The target was the PIN domain nuclease of a bacterial toxin-antitoxin system.

Target sequence: MRYLLDTHVWLWLQTQPERVSEDVRDRLADGAAQLLLSAASSWEIAIKHALGKLPLPEPPKTYVPSRMRHDSVDGLPVTHAHALHVATLPRHHDDPFDRLIVAQSQLEDIPLVTADPHITRYDVSVVPAV

Starting minibinder sequence: SEVERLKELILEATRMMRRGELGPENRALVEELLRLAAKLLSPSDADEFARALRRYVAEPGDPAAEREVGRWFIWVYLIAEDQ

Structure prediction before any mutation:
């Protein structure tokens, strides 16, 4: 079972995993589960850190790959098809990173793990993180 | 606002920690940060964060304490952002 983690949920799992519901943590810990983090999340983290809006203990280019390896989280690359699919999404919110991740979830048919209630308004399989 | 002040203090403390400049002489900054964070955290989380941060500030050379504080700084910042 593949799971696409949104940026916020992935950061929660790095910092305070107990804040993610026990049911979801059990599903993500299943030996058959494959956890994915989008390149859009890496881009969002890099931008927020560069703007002084995300307190990381190390530079993003060190922090993100190191934590992904530690937790066996695979990267999901962003393709032209993913990026162009964003144009077909209804406008339920304005965050461009979230909209790209939703587009990836739809096109790849991967459930999206999120705590953002705006995401449930899209036609995507949502795993509520809380 | 107090939430924006908390975010600024966390960012400043993170920079100081990375430079090895967060220590016992920063008690006023640490106590203000903890006071503001306690308004957003559950009592048990606020106590846990306070213990972690005060422990680090008392002994800044401990890598385990530094990692724990780093995790708390990210987490509290994310809570503040969701306000």
């Amino acid at each position: 079972m593949r799971y696409l983690l949104d940026t916020h949920v992935w950061l929660w799992l790095q910092t305070q995993p107990e804040r993610v519901s026990e049911d979801v943590r059990d599903r993500l810990a299943d030996g058959a589960a494959q956890l994915l983090l989008s390149a859009a999340s890496s881009w969002e983290i890099a931008i927020k850190h560069a703007l002084g809006k995300l307190p990381l203990p190390e530079p993003p280019k060190t922090y993100v790959p190191s934590r992904m390896r530690h937790d066996s989280v695979d990267g999901l690359p962003v393709t032209h098809a993913h990026a162009l699919h964003v144009a077909t999404l209804p406008r339920h919110h304005d965050d461009p990173f979230d909209r790209l991740i939703v587009a990836q979830s739809q096109l790849e048919d991967i459930p999206l793990v999120t705590a953002d209630p705006h995401i449930t308004r899209y036609d995507v399989s949502v795993v509520p993180a809380v | 606002s107090e939430v924006e002040r908390l975010k600024e203090l966390i960012l400043e403390a993170t920079r100081m920690m990375r430079r090895g400049e967060l220590g016992p002489e920063n008690r006023a900054l640490v106590e203000e940060l903890l006071r503001l964070a306690a308004k957003l955290l559950s009592p048990s989380d606020a106590d846990e964060f306070a213990r972690a941060l005060r422990r680090y500030v008392a002994e800044p050379g401990d890598p385990a304490a530094e990692r724990e504080v780093g995790r708390w700084f990210i987490w509290v910042y994310l809570i503040a952002e969701d306000q």

All structures and binding effects described here were predicted by computation, and none was measured in an experiment.

## Variant 1: Ile74Tyr

Ile74Tyr, in the binder's fourth helix, was predicted to be severely damaging relative to the starting design. The isoleucine had rested against target Thr15 and Tyr63, whereas the tyrosine variant could not be placed reliably on the target. The aromatic ring was probably too bulky for that space.

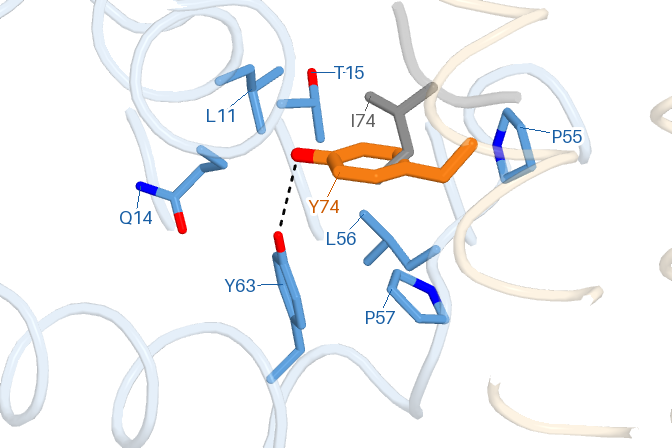
Ile74Tyr is shown with the old side chain in gray, the new one in orange and target residues, including Thr15 and Tyr63, in blue. In every panel, a dashed line is a polar contact in that particular model; some don't hold up in repeat predictions, and the text doesn't count them.

## Variant 2: Leu11Phe

In the binder's first helix, Leu11Phe was predicted to destabilize the complex. Leucine had lain against Gly52 and Pro55 in a target loop, and phenylalanine left the binding arrangement uncertain. Glycine lets a neighbor approach the backbone closely, and a rigid ring may have fitted there less well than an aliphatic group.

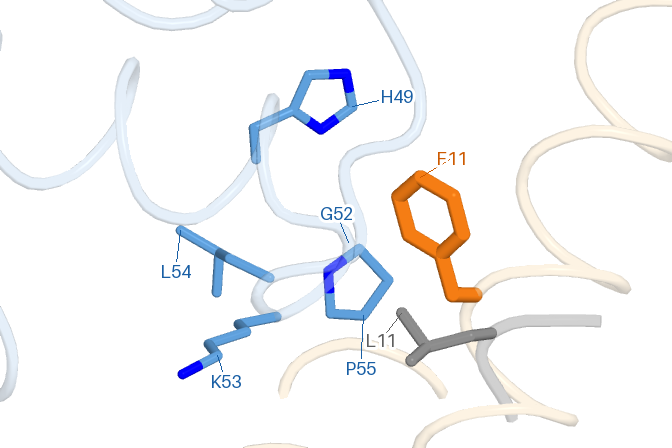
Leu11Phe is shown beside target Gly52, Lys53, Leu54 and Pro55.

## Variant 3: Leu78Ile

Leu78Ile, in the fourth helix, was predicted to be damaging. The original side chain had touched the target's Leu11, and its isomer gave no dependable model of the complex. Isoleucine is similarly hydrophobic but branches nearer the backbone, so the likely cause was shape or a weaker preference for a helix.

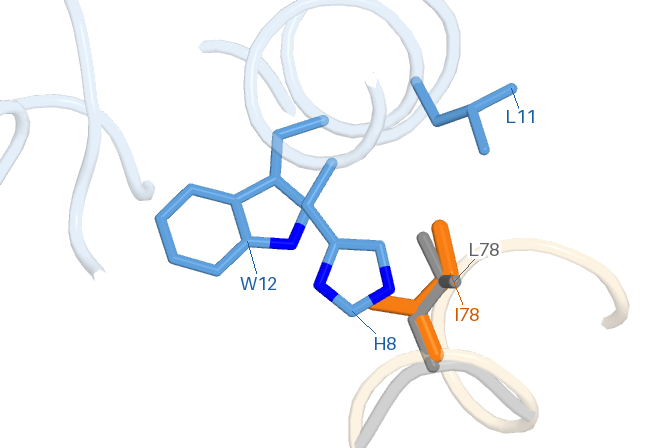
Leu78Ile appears with target His8, Leu11 and Trp12.

## Variant 4: Ile74Val

Ile74Val was predicted to destabilize the complex, though less than tyrosine had. Valine is one carbon smaller than isoleucine and may have left a gap against target Thr15 and Tyr63. Its own contacts could not be established, and the starting design remained the running best.

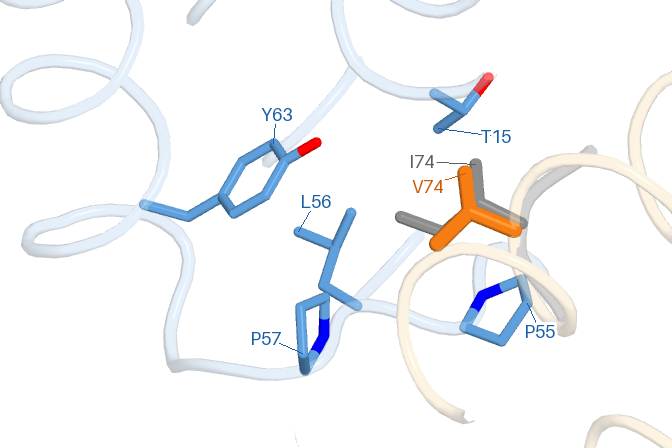
Ile74Val is shown among target Thr15, Leu56, Pro57 and Tyr63.

## Variant 5: Tyr77Glu

The fourth-helix replacement Tyr77Glu was predicted to be highly damaging. Tyrosine had done two jobs, forming a hydrogen bond to the backbone of target Lys53 and leaning on both Lys53 and Pro55. No convincing bound arrangement emerged for glutamate. A negative charge near a lysine can look attractive, but it apparently could not stand in for the ring and its hydroxyl.

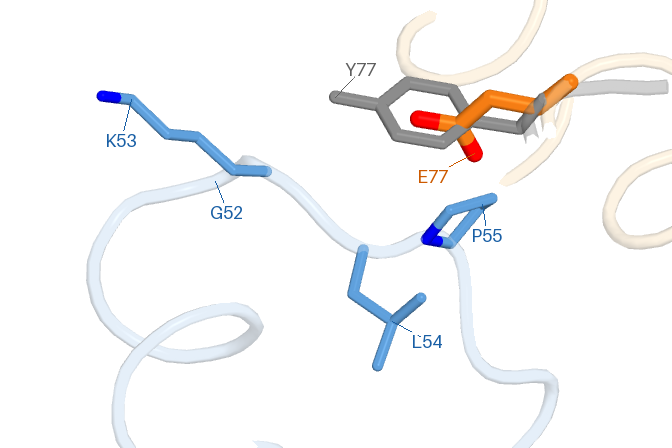
Tyr77Glu, overlaid on the earlier design's pose, is shown with target Lys53 and Pro55.

## Variant 6: Asp82Val

Asp82Val, near the end of the fourth helix, was predicted to destabilize the complex. Aspartate had only grazed target His8 and Trp12, and the valine variant had no trustworthy placement. Such faint contacts did little to explain the loss, although a nonpolar group may have been unsuited to this edge of the interface.

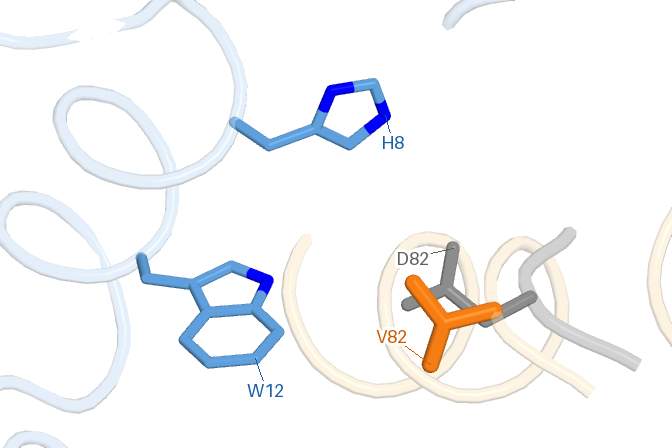
Asp82Val appears beside target His8 and Trp12.

## Variant 7: Asp82Glu

Asp82Glu was predicted to be advantageous. Where aspartate had merely brushed target His8 and Trp12, glutamate formed a salt bridge with target Arg19. The charge was unchanged, so the extra methylene probably supplied the reach needed to pair with the arginine. This variant became the running best, and Glu82 was carried forward.

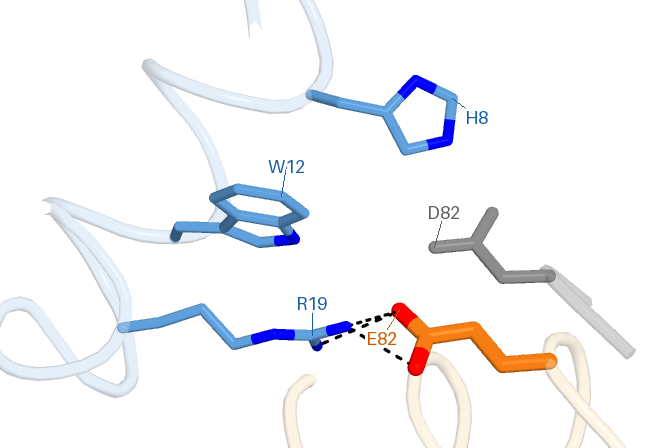
Asp82Glu is shown with target His8, Trp12 and Arg19.

## Variant 8: Ile74Gln

Against the new running best, Ile74Gln was predicted to destabilize the complex greatly. In that design, isoleucine nestled among target Thr15, Leu56, Pro57 and Tyr63, while glutamine yielded no reliable binding geometry. Burying an amide in these largely nonpolar surroundings would probably have cost hydrogen bonds to water without replacing them.

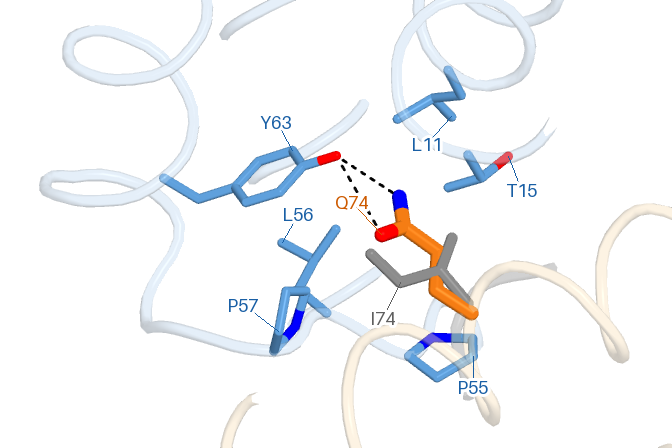
Ile74Gln appears among target Thr15, Leu56, Pro57 and Tyr63.

## Variant 9: Trp75Lys

Trp75Lys, in the fourth helix, was predicted to be tolerated, with essentially no net change. Tryptophan had covered target Thr15, Gln16 and Arg19. Lysine kept the first two contacts and made a salt bridge with target Glu18, while binder Ile79 came to rest on Gln16. However, binder Arg71 lost its hydrogen bond and packing with Thr15 and sat near the like-charged target Arg67. Gains and losses seemed to cancel, and the running best kept tryptophan.

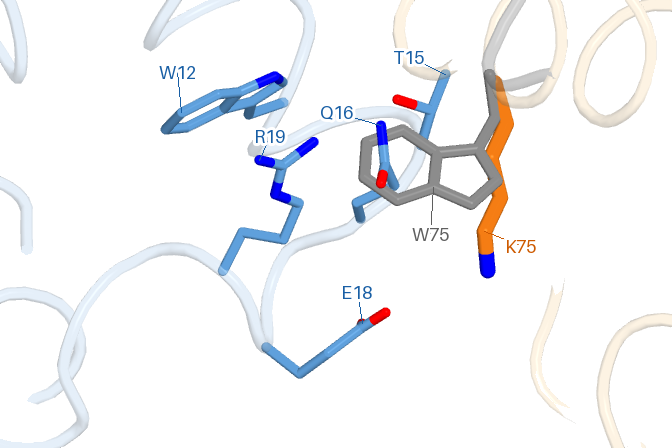
Trp75Lys is shown with target Thr15, Gln16, Glu18 and Arg19.

## Variant 10: Arg71Phe

One helical turn away, Arg71Phe was predicted to be very damaging. Arginine had lain along target Thr15 and formed a hydrogen bond to its backbone, and with phenylalanine the binder's position became uncertain. The ring offered neither a hydrogen-bond donor nor arginine's flexibility, and either lack could have contributed.

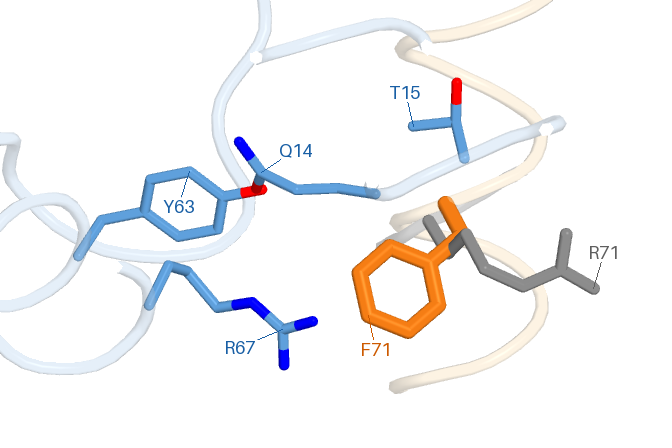
Arg71Phe appears with target Gln14, Thr15, Tyr63 and Arg67.

## Variant 11: Arg18Val

Arg18Val, in the first helix, was predicted to be tolerated, about level with the running best. Arginine had made a hydrogen bond to target His49 and touched Pro57. Valine retained only the proline contact, which suggested that the hydrogen bond was dispensable. The replacement was not carried forward.

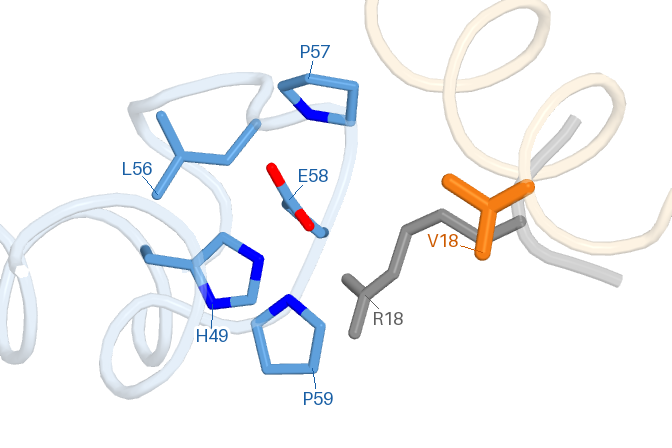
Arg18Val is shown near target His49 and Pro57.

## Variant 12: Arg18Leu

Arg18Leu was predicted to destabilize the complex sharply. Arginine's contacts with target His49 and Pro57 gave way to a model too uncertain to interpret. Losing the hydrogen bond or the charge was not a sufficient explanation, because valine had lost both too. Leucine's shape may have mattered, but the contacts left the cause open.

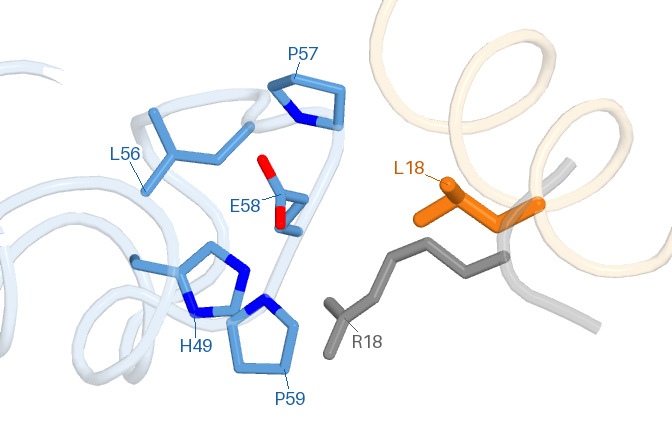
Arg18Leu appears near target His49, Leu56 and Pro57.

## Variant 13: Leu11Ile

The binder replacement Leu11Ile was predicted to stabilize the complex. Both side chains met target Gly52 and Pro55, so no new partner accounted for the gain. Taken with the phenylalanine result, it suggested a close fit that favored isoleucine's compact branching. Ile11 joined Glu82 in the running best.

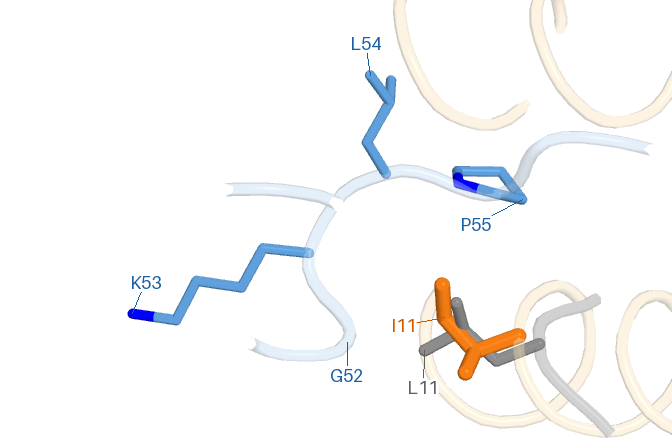
Leu11Ile is shown against target Gly52, Lys53, Leu54 and Pro55.

## Variant 14: Ile10Tyr

At the neighboring binder position, Ile10Tyr was predicted to be severely damaging. Tyrosine touched target Pro55 as isoleucine had, but contacts shifted around it. Binder Phe73, Tyr77 and Leu78 picked up target Pro55, Leu54 and His8, respectively. Meanwhile, binder Ile11 lost target Pro55, and binder Arg18 and Ile74 both lost target Pro57. The larger ring appeared to have disturbed the fit along this loop, and Ile10 stayed.

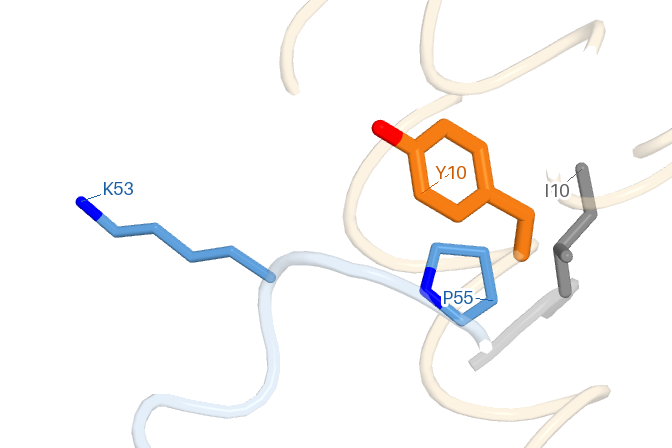
Ile10Tyr appears beside target Lys53 and Pro55.

## Variant 15: Arg18Glu

Arg18Glu was predicted to destabilize the complex strongly. In the running best, arginine formed a hydrogen bond to target His49 and stretched along Pro57, Glu58 and Pro59. Glutamate made only glancing contact with target Leu56 and Pro57. It thus gave up the packing on Pro57 that valine had preserved, and its charge may also have been unwelcome near Glu58.

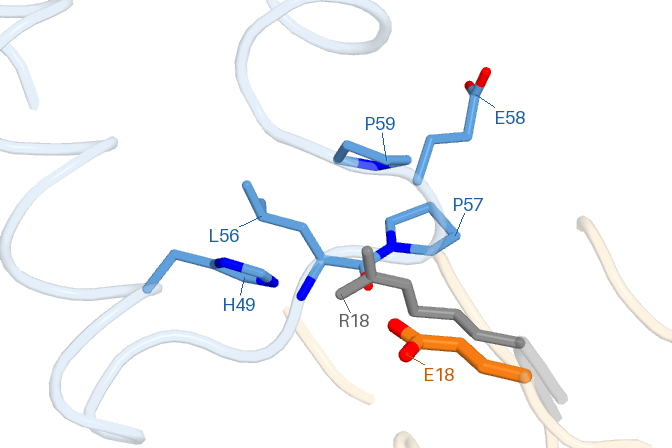
Arg18Glu is shown with target His49, Leu56, Pro57, Glu58 and Pro59.

## Variant 16: Arg71Ala

Arg71Ala was predicted to be highly damaging. Alanine still touched target Thr15, but the hydrogen bond to its backbone disappeared. Binder Ile74 also lost target Pro57, and binder Trp75 lost Thr15. Since Trp75Lys had been tolerated without that hydrogen bond, the harm here may have come from wider loosening with nothing to compensate.

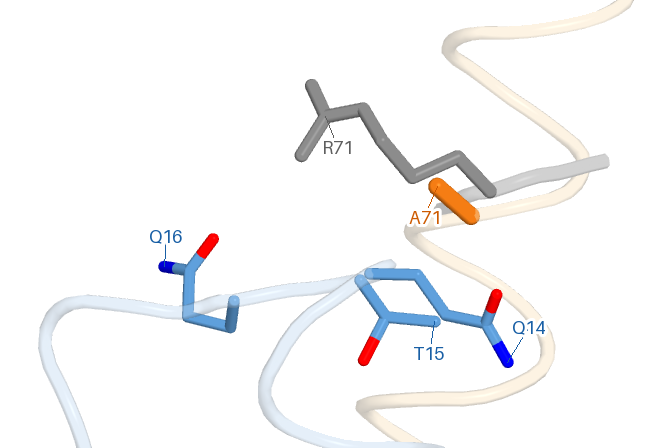
Arg71Ala appears with target Gln14, Thr15 and Gln16.

## Variant 17: Glu66Tyr

Glu66Tyr, in the fourth helix, was predicted to be strongly advantageous. Glutamate had made no consistent contact with the target, whereas tyrosine settled against target Pro57 and formed a hydrogen bond to its backbone. Aromatic rings pair well with proline, and the gain probably came from extending the interface with both kinds of contact. This variant became the running best.

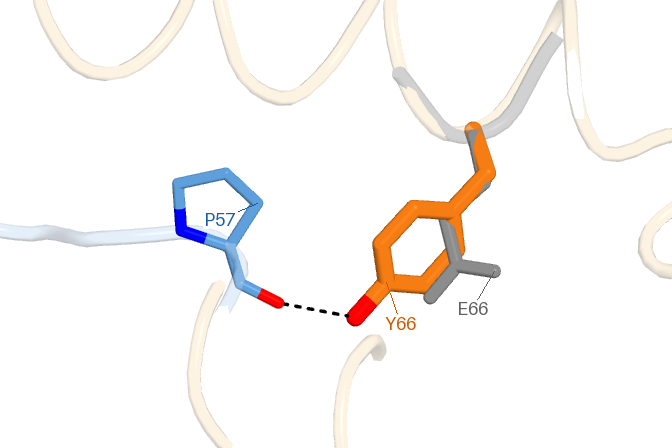
Glu66Tyr is shown beside target Pro57.

## Variant 18: Ile74Tyr

Ile74Tyr, now made in a binder carrying Ile11, Tyr66 and Glu82, was again predicted to be severely damaging. Isoleucine had fitted among target Thr15, Leu56, Pro57 and Tyr63, and tyrosine produced no credible bound model. Improvements elsewhere had apparently made no room for the ring, and isoleucine was retained.

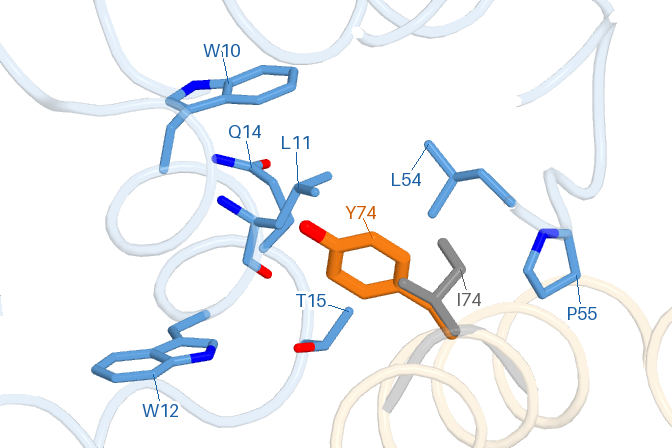
Ile74Tyr, overlaid on the earlier design's pose, is shown with target Leu11, Gln14, Thr15 and Pro55.

## The best design

The best design overall was Leu11Ile/Glu66Tyr/Asp82Glu, which was predicted to form a far more stable complex than the starting design.

Final minibinder sequence: SEVERLKELIIEATRMMRRGELGPENRALVEELLRLAAKLLSPSDADEFARALRRYVAEPGDPAAYREVGRWFIWVYLIAEEQ

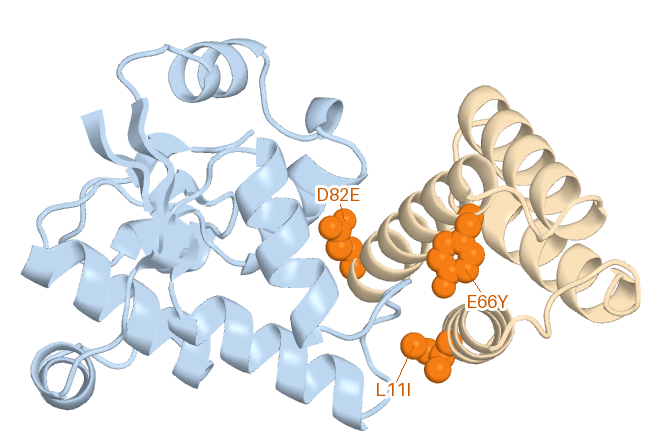
The whole final complex is shown with the target in pale blue, the binder in pale orange and the side chains of Leu11Ile/Glu66Tyr/Asp82Glu as orange spheres.

## What the predictions favored

Along the target loop from Gly52 to Pro59, the predictions favored close packing combined with hydrogen bonds to the backbone. Compact side chains at binder Ile10, Ile11 and Thr14 gathered around target Pro55. Binder Tyr66 and Tyr77 each supplied a ring and a hydrogen bond, to target Pro57 and Lys53, respectively. Binder position 18 accepted arginine or valine, both of which kept hold of Pro57.

Toward the target's helices, the preferred residues were isoleucine at binder position 74, bridging target Thr15, Tyr63 and the loop, and leucine at 78, against target Leu11. Around them, the predictions favored arginine at 71 for the backbone of target Thr15, tryptophan or lysine at 75, and glutamate at 82, long enough to reach target Arg19.

The binder replacements to avoid, on these predictions, were the aromatic rings tried at 10, 11, 71 and 74, smaller side chains at 71 and 74, glutamine at 74, glutamate at 18 or 77, and valine at 82. Even similar aliphatic residues were not interchangeable: isoleucine outdid leucine at 11, leucine outdid isoleucine at 78, and valine was tolerated at 18 where leucine was very damaging.